# Designing an antibody against a Rap1a/Tai family immunity protein

The target is a Rap1a/Tai family immunity protein from Alphaproteobacteria: MKKLALMLALAGGPAAAQMITANELYDICAQTTDVEVAECYAYATGAHEAFSDAGRLGGLDKYCPPREASNAEIPRLFGQYLRQNQNTADWGASTVIYLALLDAYPCQ

The starting antibody Fv, with heavy and light chains each numbered sequentially: VH: QVQLVQSGAEVKKPGSSVKVSCKASGGSLLGRAVSWVRQAPGQGLEWMGGINHIIGDTNYAQKFQGRVTITADESTSTAYMELSSLRSEDTAVYYCARSGKDTSNAFAIWGQGTMVTVSS VL: DIQMTQSPSTLSASVGDRVTITCRASRDIDKYLAWYQQKPGKAPKLLIYLASTLQSGVPSRFSGSGSGTEFTLTISSLQPDDFATYYCQQYVDRTRLTFGGGTKVEIK

Modelled complex:
């Protein structure tokens, strides 16, 4: 019990204890290796699916992608939003993706 | 494997513009960054700029800022480099290049090059 | 911008020689350095990335080392096919890539 608690406290560094920041995801998405490209799309798509479900269930404000919208656009919308809102660079990456989707896909 | 096929050689007058194309075949251009690198006769390699389609980011070397425009067309898997206000010093071979799957921004894949000659 | 300085600019060598080419960065670039080989009339060919990782299909007589600001490319036993010009390139700053000035390896 004490050993486990002590190990968790000592292992609580930034990477172990916190969500990826918007700037960290931006750097991943800017890479061109297959692993980082897959990580970029997987993160962005996963965040979109979670927020879309939360919006459908009434937990968050909705955004409304056009029927033809592609999940491949999500990293581009994220990157555009972050470049225009640099004050969000240290925020959670999923939060900035959500804000980017709200901005890009307003509901009627 | 992905191959980059560039448009043909061009002869231009000073003050005009040139637009060189780079088409990916055997794969997609759109999931990767594409850079443009030039080489004047007998000279070294010079990075001009690049475009990252994933995050929509375009970057230019300071030397070419204001004269170069790099774009891409997702539907045709084609990148373009346009250089304006051409001078005789712009006579060079122009390459497009992109990363391989494991090389990050090291260029594993190169186009064949496009000779652009600027003469009065 | 990060200046990349290669030395020597020209090197005369014989088949079988050990050849060493150096590349110095004006700032710490960690391991984000690539080496290219170029023959006249041809596009450059990637030899090494991440300072020391050999690209697929490159002969094992090529090796790279270094980190930070100082890097070397070594050809352990020069072959006739190795007479070419070699370039280093930093990619730590994905927004401002830069090449070294090149090293021409000539037959002695």
């Amino acid at each position: 019990m004490k050993k486990l608690a002590l190990m968790l406290a000592l292992a609580g560094g930034p990477a172990a204890a916190q969500m990826i920041t918007a700037n960290e995801l931006y750097d991943i998405c800017a890479q061109t290796t297959d692993v980082e490209v897959a990580e970029c799309y997987a993160y962005a798509t996963g965040a979109h699916e979670a927020f879309s479900d939360a919006g459908r269930l009434g937990g968050l404000d909705k955004y409304c992608p056009p029927r033809e919208a592609s999940n491949a656009e999500i990293p581009r919308l994220f990157g555009q939003y972050l470049r225009q809102n640099q004050n969000t660079a240290d925020w959670g990456a999923s939060t900035v993706i959500y804000l980017a989707l709200l901005d890009a896909y307003p509901c009627q | 494997q992905v191959q980059l096929v560039q448009s043909g050689a061009e002869v231009k007058k000073p003050g005009s513009s040139v637009k060189v194309s780079c088409k990916a075949s055997g794969g997609s251009l759109l999931g990767r960054a594409v850079s443009w690198v030039r080489q004047a006769p007998g000279q070294g390699l010079e990075w001009m700029g690049g475009i990252n389609h994933i995050i929509g980011d375009t970057n230019y070397a300071q030397k070419f800022q204001g004269r170069v425009t790099i774009t891409a067309d997702e539907s045709t898997s084609t990148a373009y480099m346009e250089l304006s206000s051409l001078r005789s010093e712009d006579t060079a071979v122009y390459y497009c290049a992109r990363s391989g799957k494991d090389t990050s921004n090291a260029f594993a894949i190169w186009g064949q090059g496009t000779m652009v000659t600027v003469s009065s | 911008d990060i200046q990349m300085t290669q030395s020597p600019s020209t090197l005369s060598a014989s088949v079988g020689d050990r050849v060493t080419i150096t590349c110095r960065a004006s700032r710490d670039i960690d391991k984000y350095l690539a080496w290219y080989q170029q023959k006249p009339g041809k596009a450059p060919k990637l030899l090494i990335y991440l300072a020391s990782t050999l690209q697929s299909g490159v002969p094992s007589r090529f090796s790279g080392s270094g980190s930070g600001t100082e890097f070397t490319l070594t050809i352990s036993s020069l072959q006739p096919d190795d007479f070419a010009t070699y370039y280093c390139q930093q990619y730590v700053d994905r927004t401002r890539l830069t090449f070294g000035g090149g090293t021409k390896v000539e037959i002695k």

All structures and outcomes here are computed predictions, untested by experiment.

## The loops around target A30 to D34

Can heavy position 104 take a proline? S104P replaces a serine that hydrogen-bonds to target Q31 and, through its backbone, to target T32. The mutant ranks lower than its parent, the starting design. It has no reliable pose, perhaps because proline stiffens the loop and lacks a backbone NH to donate.

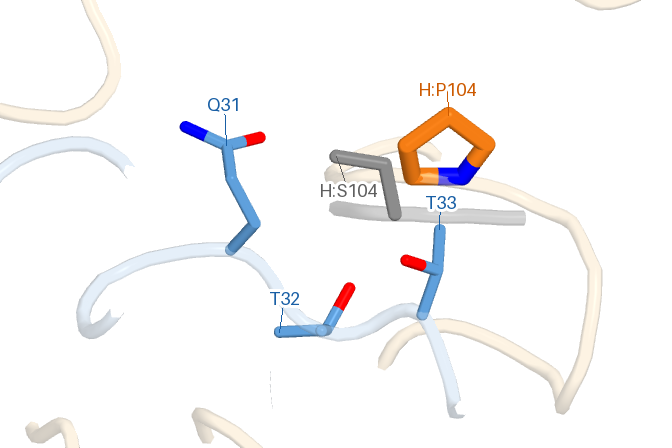
Heavy S104P near target Q31, T32 and T33, with the old side chain gray, the new one orange and the target blue. Dashes in these pictures mark polar contacts in a single prediction; the description keeps to bonds found in a majority of the models.

What do heavy I54D and S99I do together? I54 rests against target V37, Y41 and P75 and shares a backbone hydrogen bond with R76, while heavy S99 hydrogen-bonds to target T32. The pair is expected to hurt. The model cannot place it with confidence; a charge in a greasy patch and a bulkier residue at 99 are both plausible causes.

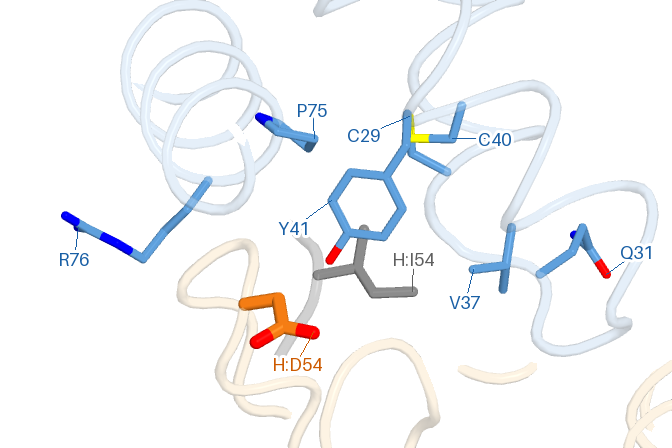
Heavy I54D, overlaid on the parent's pose, near target V37, Y41 and P75.

How about heavy S99Q with light R94H? The serine bonds to target T32, and the arginine leans on target A30. This mutant ranks lower. Its pose is uncertain, so either crowding at heavy 99 or shorter reach at light 94 could be responsible.

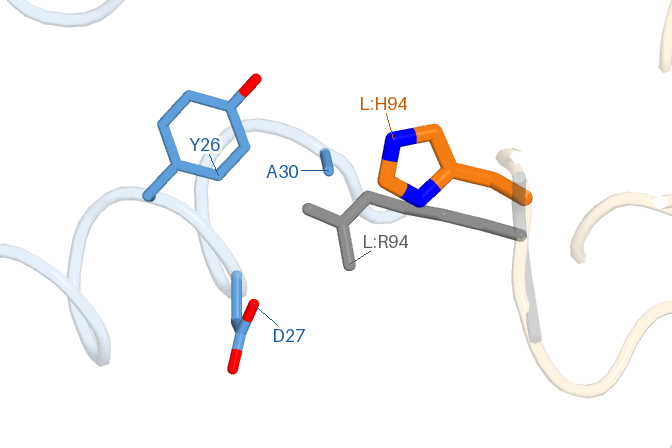
Light R94H beside target Y26, D27 and A30.

Does light D93N matter, when the aspartate has no stable contact with the target? The mutation is expected to help, and this becomes the parent. Light N93 packs against target D27 and hydrogen-bonds to Q31, probably because a neutral amide can approach an acid that would repel aspartate. Heavy N105 gains contacts with target Q31 and T32, and heavy D57 with R83, while heavy I54 leaves P75, heavy S104 lets go of T32 and light R94 leaves A30.

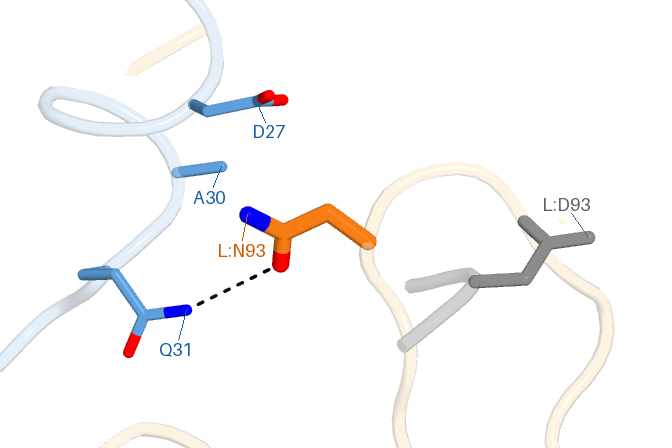
Light D93N near target D27, A30 and Q31, with the earlier binder overlaid on the mutant's pose.

What happens with heavy R32D and T103Q? In the starting model, heavy R32 touches target T32 and forms a salt bridge with D34; heavy T103 only grazes target T33. The mutant ranks far lower. No dependable pose emerges, and the likeliest problem is an acid facing acidic target D34.

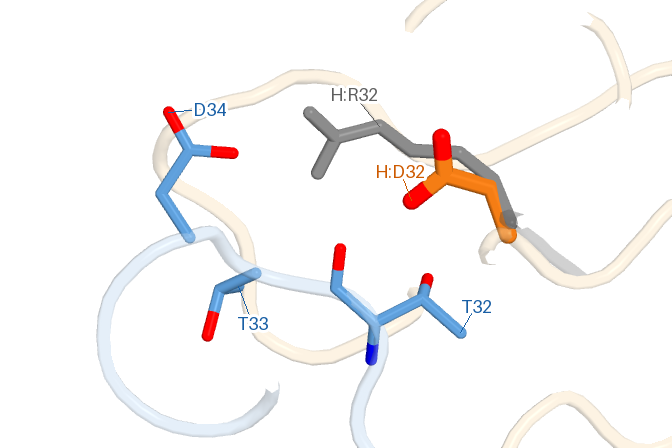
Heavy R32D, overlaid on the parent's pose, beside target T32, T33 and D34.

And heavy R32S with G56E? This exchanges the same arginine for a neutral residue and replaces a glycine whose backbone bonds to target R83. The pair is expected to hurt badly. The binding geometry is unresolved. Both R32 mutants give up the salt-bridging side chain, which suggests it matters, though neither tests it alone.

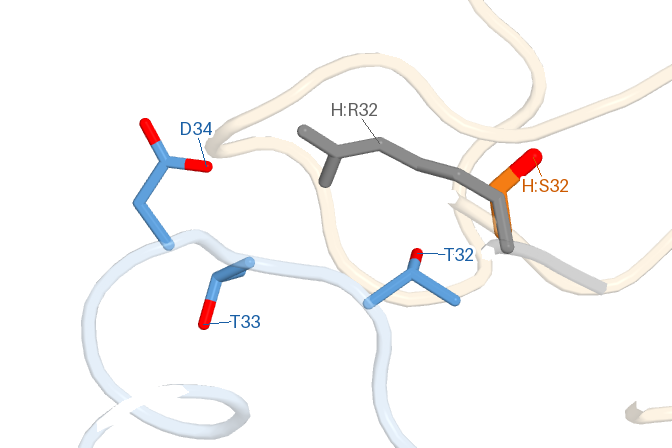
Heavy R32S beside target T32, T33 and D34.

## The heavy CDR2 tip and the CDR3 loops

What comes of pairing heavy I55V with S104P? I55 nestles against target Y26 and C29 and bonds to R83 through its backbone, while heavy S104 now only brushes target Q31 and T33. The mutant ranks far lower, and its placement is unreliable. The proline was already unfavorable in the starting design, and the shorter valine may add a packing loss.

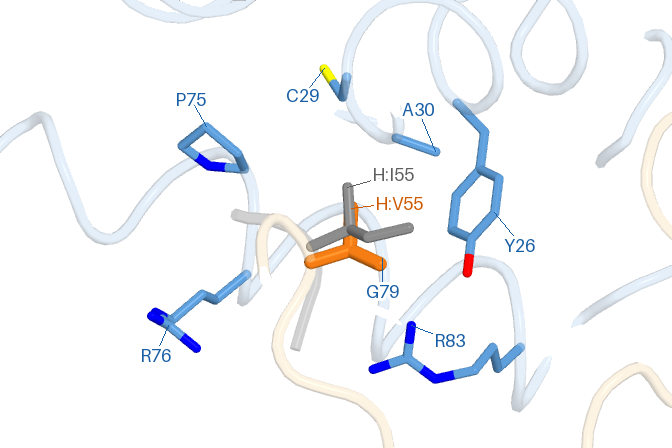
Heavy I55V among target Y26, C29, A30 and R83.

How do heavy I54P, heavy S104A and light R94P fare? I54 contacts target V37 and the R76 backbone, and S104 makes only glancing contact. Light R94 now hydrogen-bonds to target N23, lies against Y26 and forms a salt bridge with D27. The trio is expected to hurt considerably. With no trustworthy pose, the prolines are the natural suspects: one alters a bonded stretch of backbone, and the other removes a useful charge.

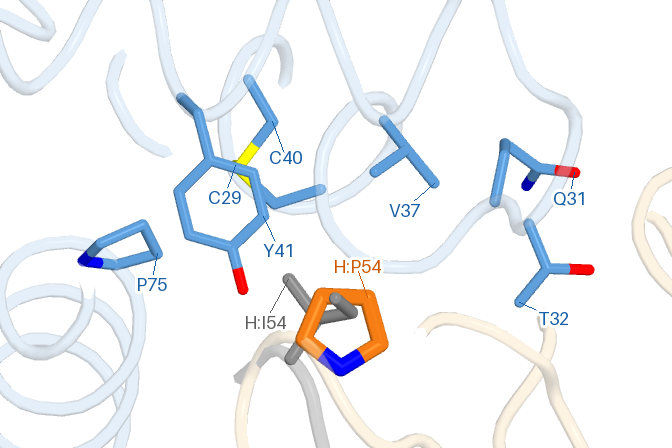
Heavy I54P near target C29, V37, C40 and Y41.

What about heavy A33V and K101S? The alanine skims target T32, and the lysine shares a backbone hydrogen bond with target D34. This mutant ranks far higher and takes over as the parent. Heavy S101 keeps that bond, heavy V33 lightly touches target A30 and T32, and light N93 stops packing on target D27. These small shifts do not explain so large a gain.

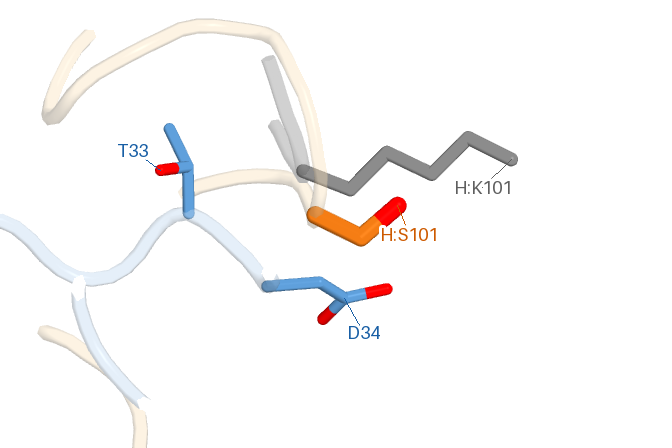
Heavy K101S beside target T33 and D34.

Can histidine stand in at heavy 105? N105H replaces an asparagine that hydrogen-bonds to the target backbone at A30 and T32 and to the T32 side chain. The mutation is expected to hurt a great deal. The histidine hardly reaches either residue, and light N93 loses its bond to target Q31. New bonds elsewhere, including heavy D57 to target Y26, do not compensate. The compact amide probably fits this loop better than a ring.

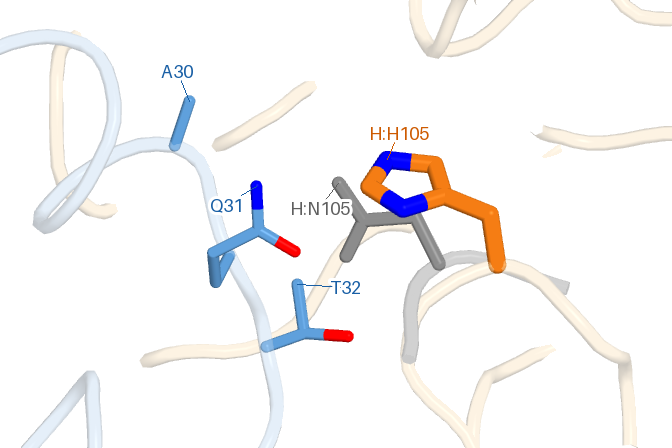
Heavy N105H beside target A30, Q31 and T32.

What is the effect of heavy I54Q with G56A? The isoleucine packs against target C29, V37 and Y41, and the two positions make backbone bonds to target R76 and R83, respectively. The mutant ranks about level with the parent, which stays. Both bonds survive, heavy Q54 shifts to target T32, and heavy A56 meets target R76 and Q80. Position 54 can therefore hold a neutral polar residue, at least when the alanine may be making up for lost packing.

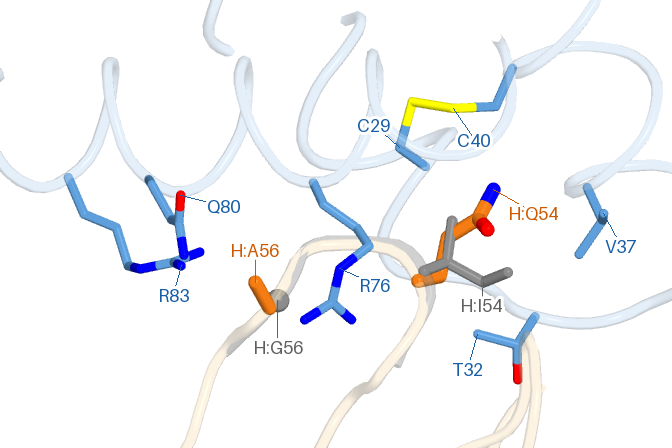
Heavy I54Q and G56A near target C29, T32, V37, R76, Q80 and R83.

What if heavy S99G and S104G strip away both serine side chains? S99 hydrogen-bonds to target T32, while S104 sits at the fringe of target Q31 to T33. The pair is expected to help and is carried forward. Heavy G99 makes no lasting contact and heavy N105 loses its bonds to target T32, but the heavy G104 backbone now bonds there, and heavy S101 adds a bond to target D34. The glycines may let the loop settle differently, consistent with larger residues here appearing only in lower-ranked mutants.

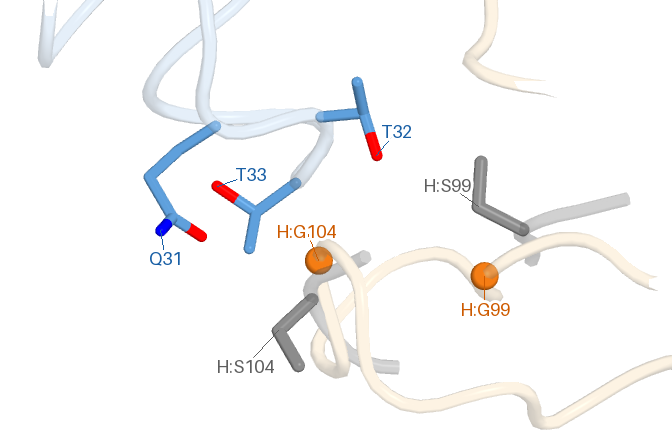
Heavy S104G and S99G beside target Q31, T32 and T33.

How does the interface respond to heavy I55Y, S101N and N105R? I55 fits against target Y26, C29 and A30, S101 bonds to target D34, and N105 now sits loosely by target A30 to T32. The mutant ranks far lower, with no convincing pose. Every replacement is larger, so crowding is plausible, but it cannot be pinned on one position.

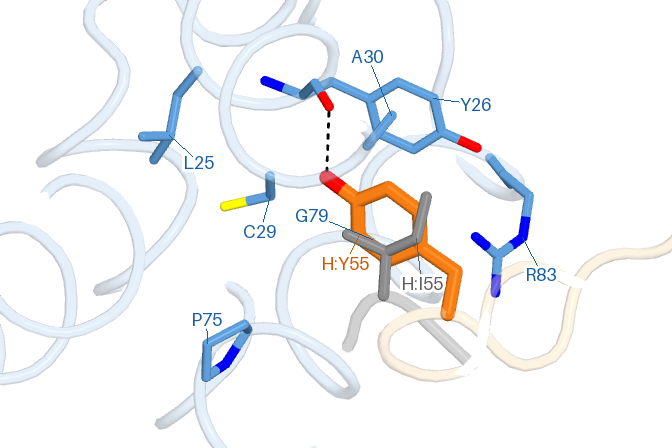
Heavy I55Y among target Y26, C29, A30, P75 and R83.

## The patches at target Y41 and Y26

Do heavy G31Y, V34L and T103S change anything? G31 and V34 have no consistent target contact, and T103 just brushes target T33. This mutant ranks higher and becomes the parent. Heavy Y31 packs against target Y41, while heavy L34 and S103 remain peripheral. Hydrogen bonds also form from heavy N105 to target T32 and from light N93 to target D27. The aromatic contact is an appealing explanation, though it is not tested separately.

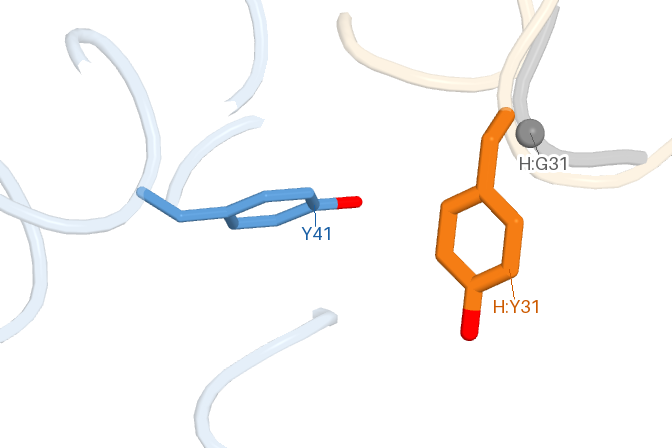
Heavy G31Y beside target Y41.

Can heavy I54D and I55Q work together? The isoleucines cover target Y26, C29, A30, V37 and Y41. Replacing both is expected to hurt severely. The model finds no secure placement, probably because a largely hydrophobic surface now faces a charge and an amide.

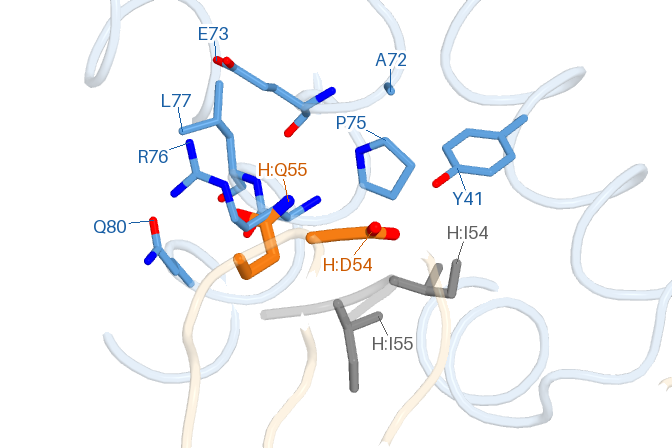
Heavy I55Q and I54D, overlaid on the parent's pose, near target Y41, E73, P75 and R76.

Where does heavy I55V with light Y91N land? I55 contacts target Y26, C29 and A30, whereas light Y91 only skirts target Q31. The mutant ranks far lower. The valine keeps Y26, C29 and the backbone bond to target R83 but misses A30, and light N91 stays marginal. Heavy R32 gains a bond to target T32, while heavy Y31 leaves target Y41 and heavy S101 loses a bond to target D34. A shorter side chain at 55 may unsettle its neighbors.

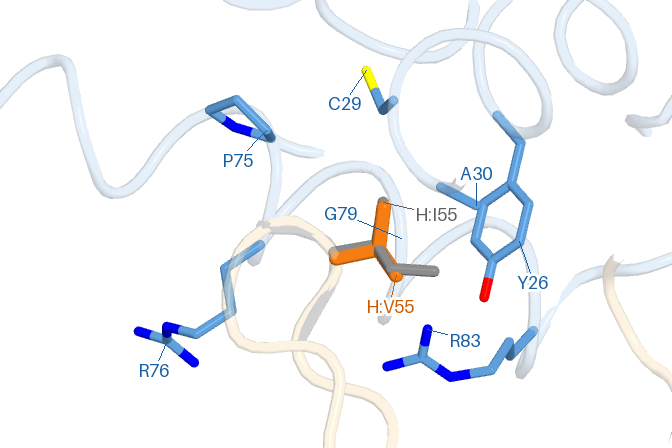
Heavy I55V near target Y26, C29, A30 and R83.

What about heavy I55V with light R94G? Alongside the same isoleucine, this replaces the arginine that holds target N23, Y26 and D27. The combination is expected to hurt substantially. Light G94 merely grazes target A30 and Q31, and the valine again misses A30. Heavy R32 gains packing, but heavy Y31 and I54 both leave target Y41, and heavy S101 again loses a bond to target D34. The recurring losses point toward the valine, and the missing salt bridge probably adds to the cost.

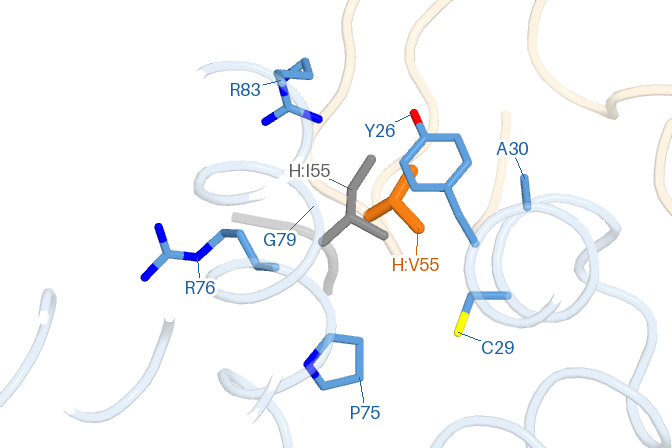
Heavy I55V with target Y26, C29, A30, P75 and R83 around it.

## What this target wants

The best design carries heavy G31Y, A33V, V34L, S99G, K101S, T103S and S104G, plus light D93N. It ranks far higher than the start and has a confidently predicted interface.

Its sequence is: VH: QVQLVQSGAEVKKPGSSVKVSCKASGGSLLYRVLSWVRQAPGQGLEWMGGINHIIGDTNYAQKFQGRVTITADESTSTAYMELSSLRSEDTAVYYCARGGSDSGNAFAIWGQGTMVTVSS VL: DIQMTQSPSTLSASVGDRVTITCRASRDIDKYLAWYQQKPGKAPKLLIYLASTLQSGVPSRFSGSGSGTEFTLTISSLQPDDFATYYCQQYVNRTRLTFGGGTKVEIK

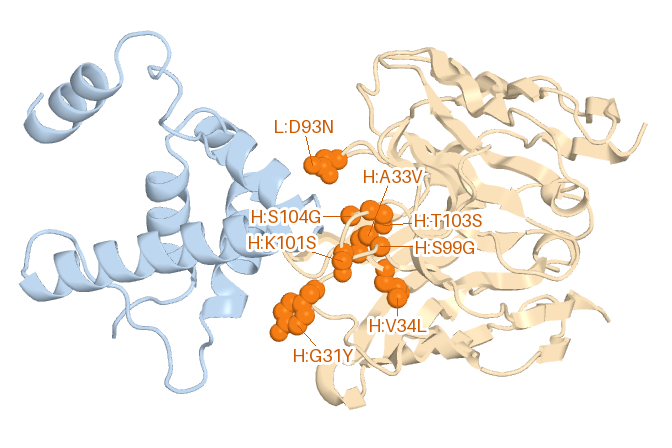
The final complex, with the target pale blue, the binder pale orange and side chains that differ from the start as orange spheres.

The predictions favor hydrophobic cover for target Y26, C29, A30, V37 and Y41, supplied by heavy I55, I54 and Y31. Isoleucine looks especially suitable at heavy 55, although it is never changed alone, while 54 has some latitude. The backbone of heavy 54 to 56 should stay bonded to target R76 and R83.

Around that patch, the models favor complementary charges: heavy R32 for target D34, light R94 for target D27 and heavy D57 for target R83. Target A30 to D34 suits compact polar partners, namely heavy N105, heavy S101 and light N93, with glycines at heavy 99 and 104.

The predictions discourage acids facing target D27 or D34, proline at heavy 104 and histidine at heavy 105. On the weaker evidence of combined mutations, they also argue against aspartate or proline at heavy 54, bulk at heavy 99 and giving up either interface arginine.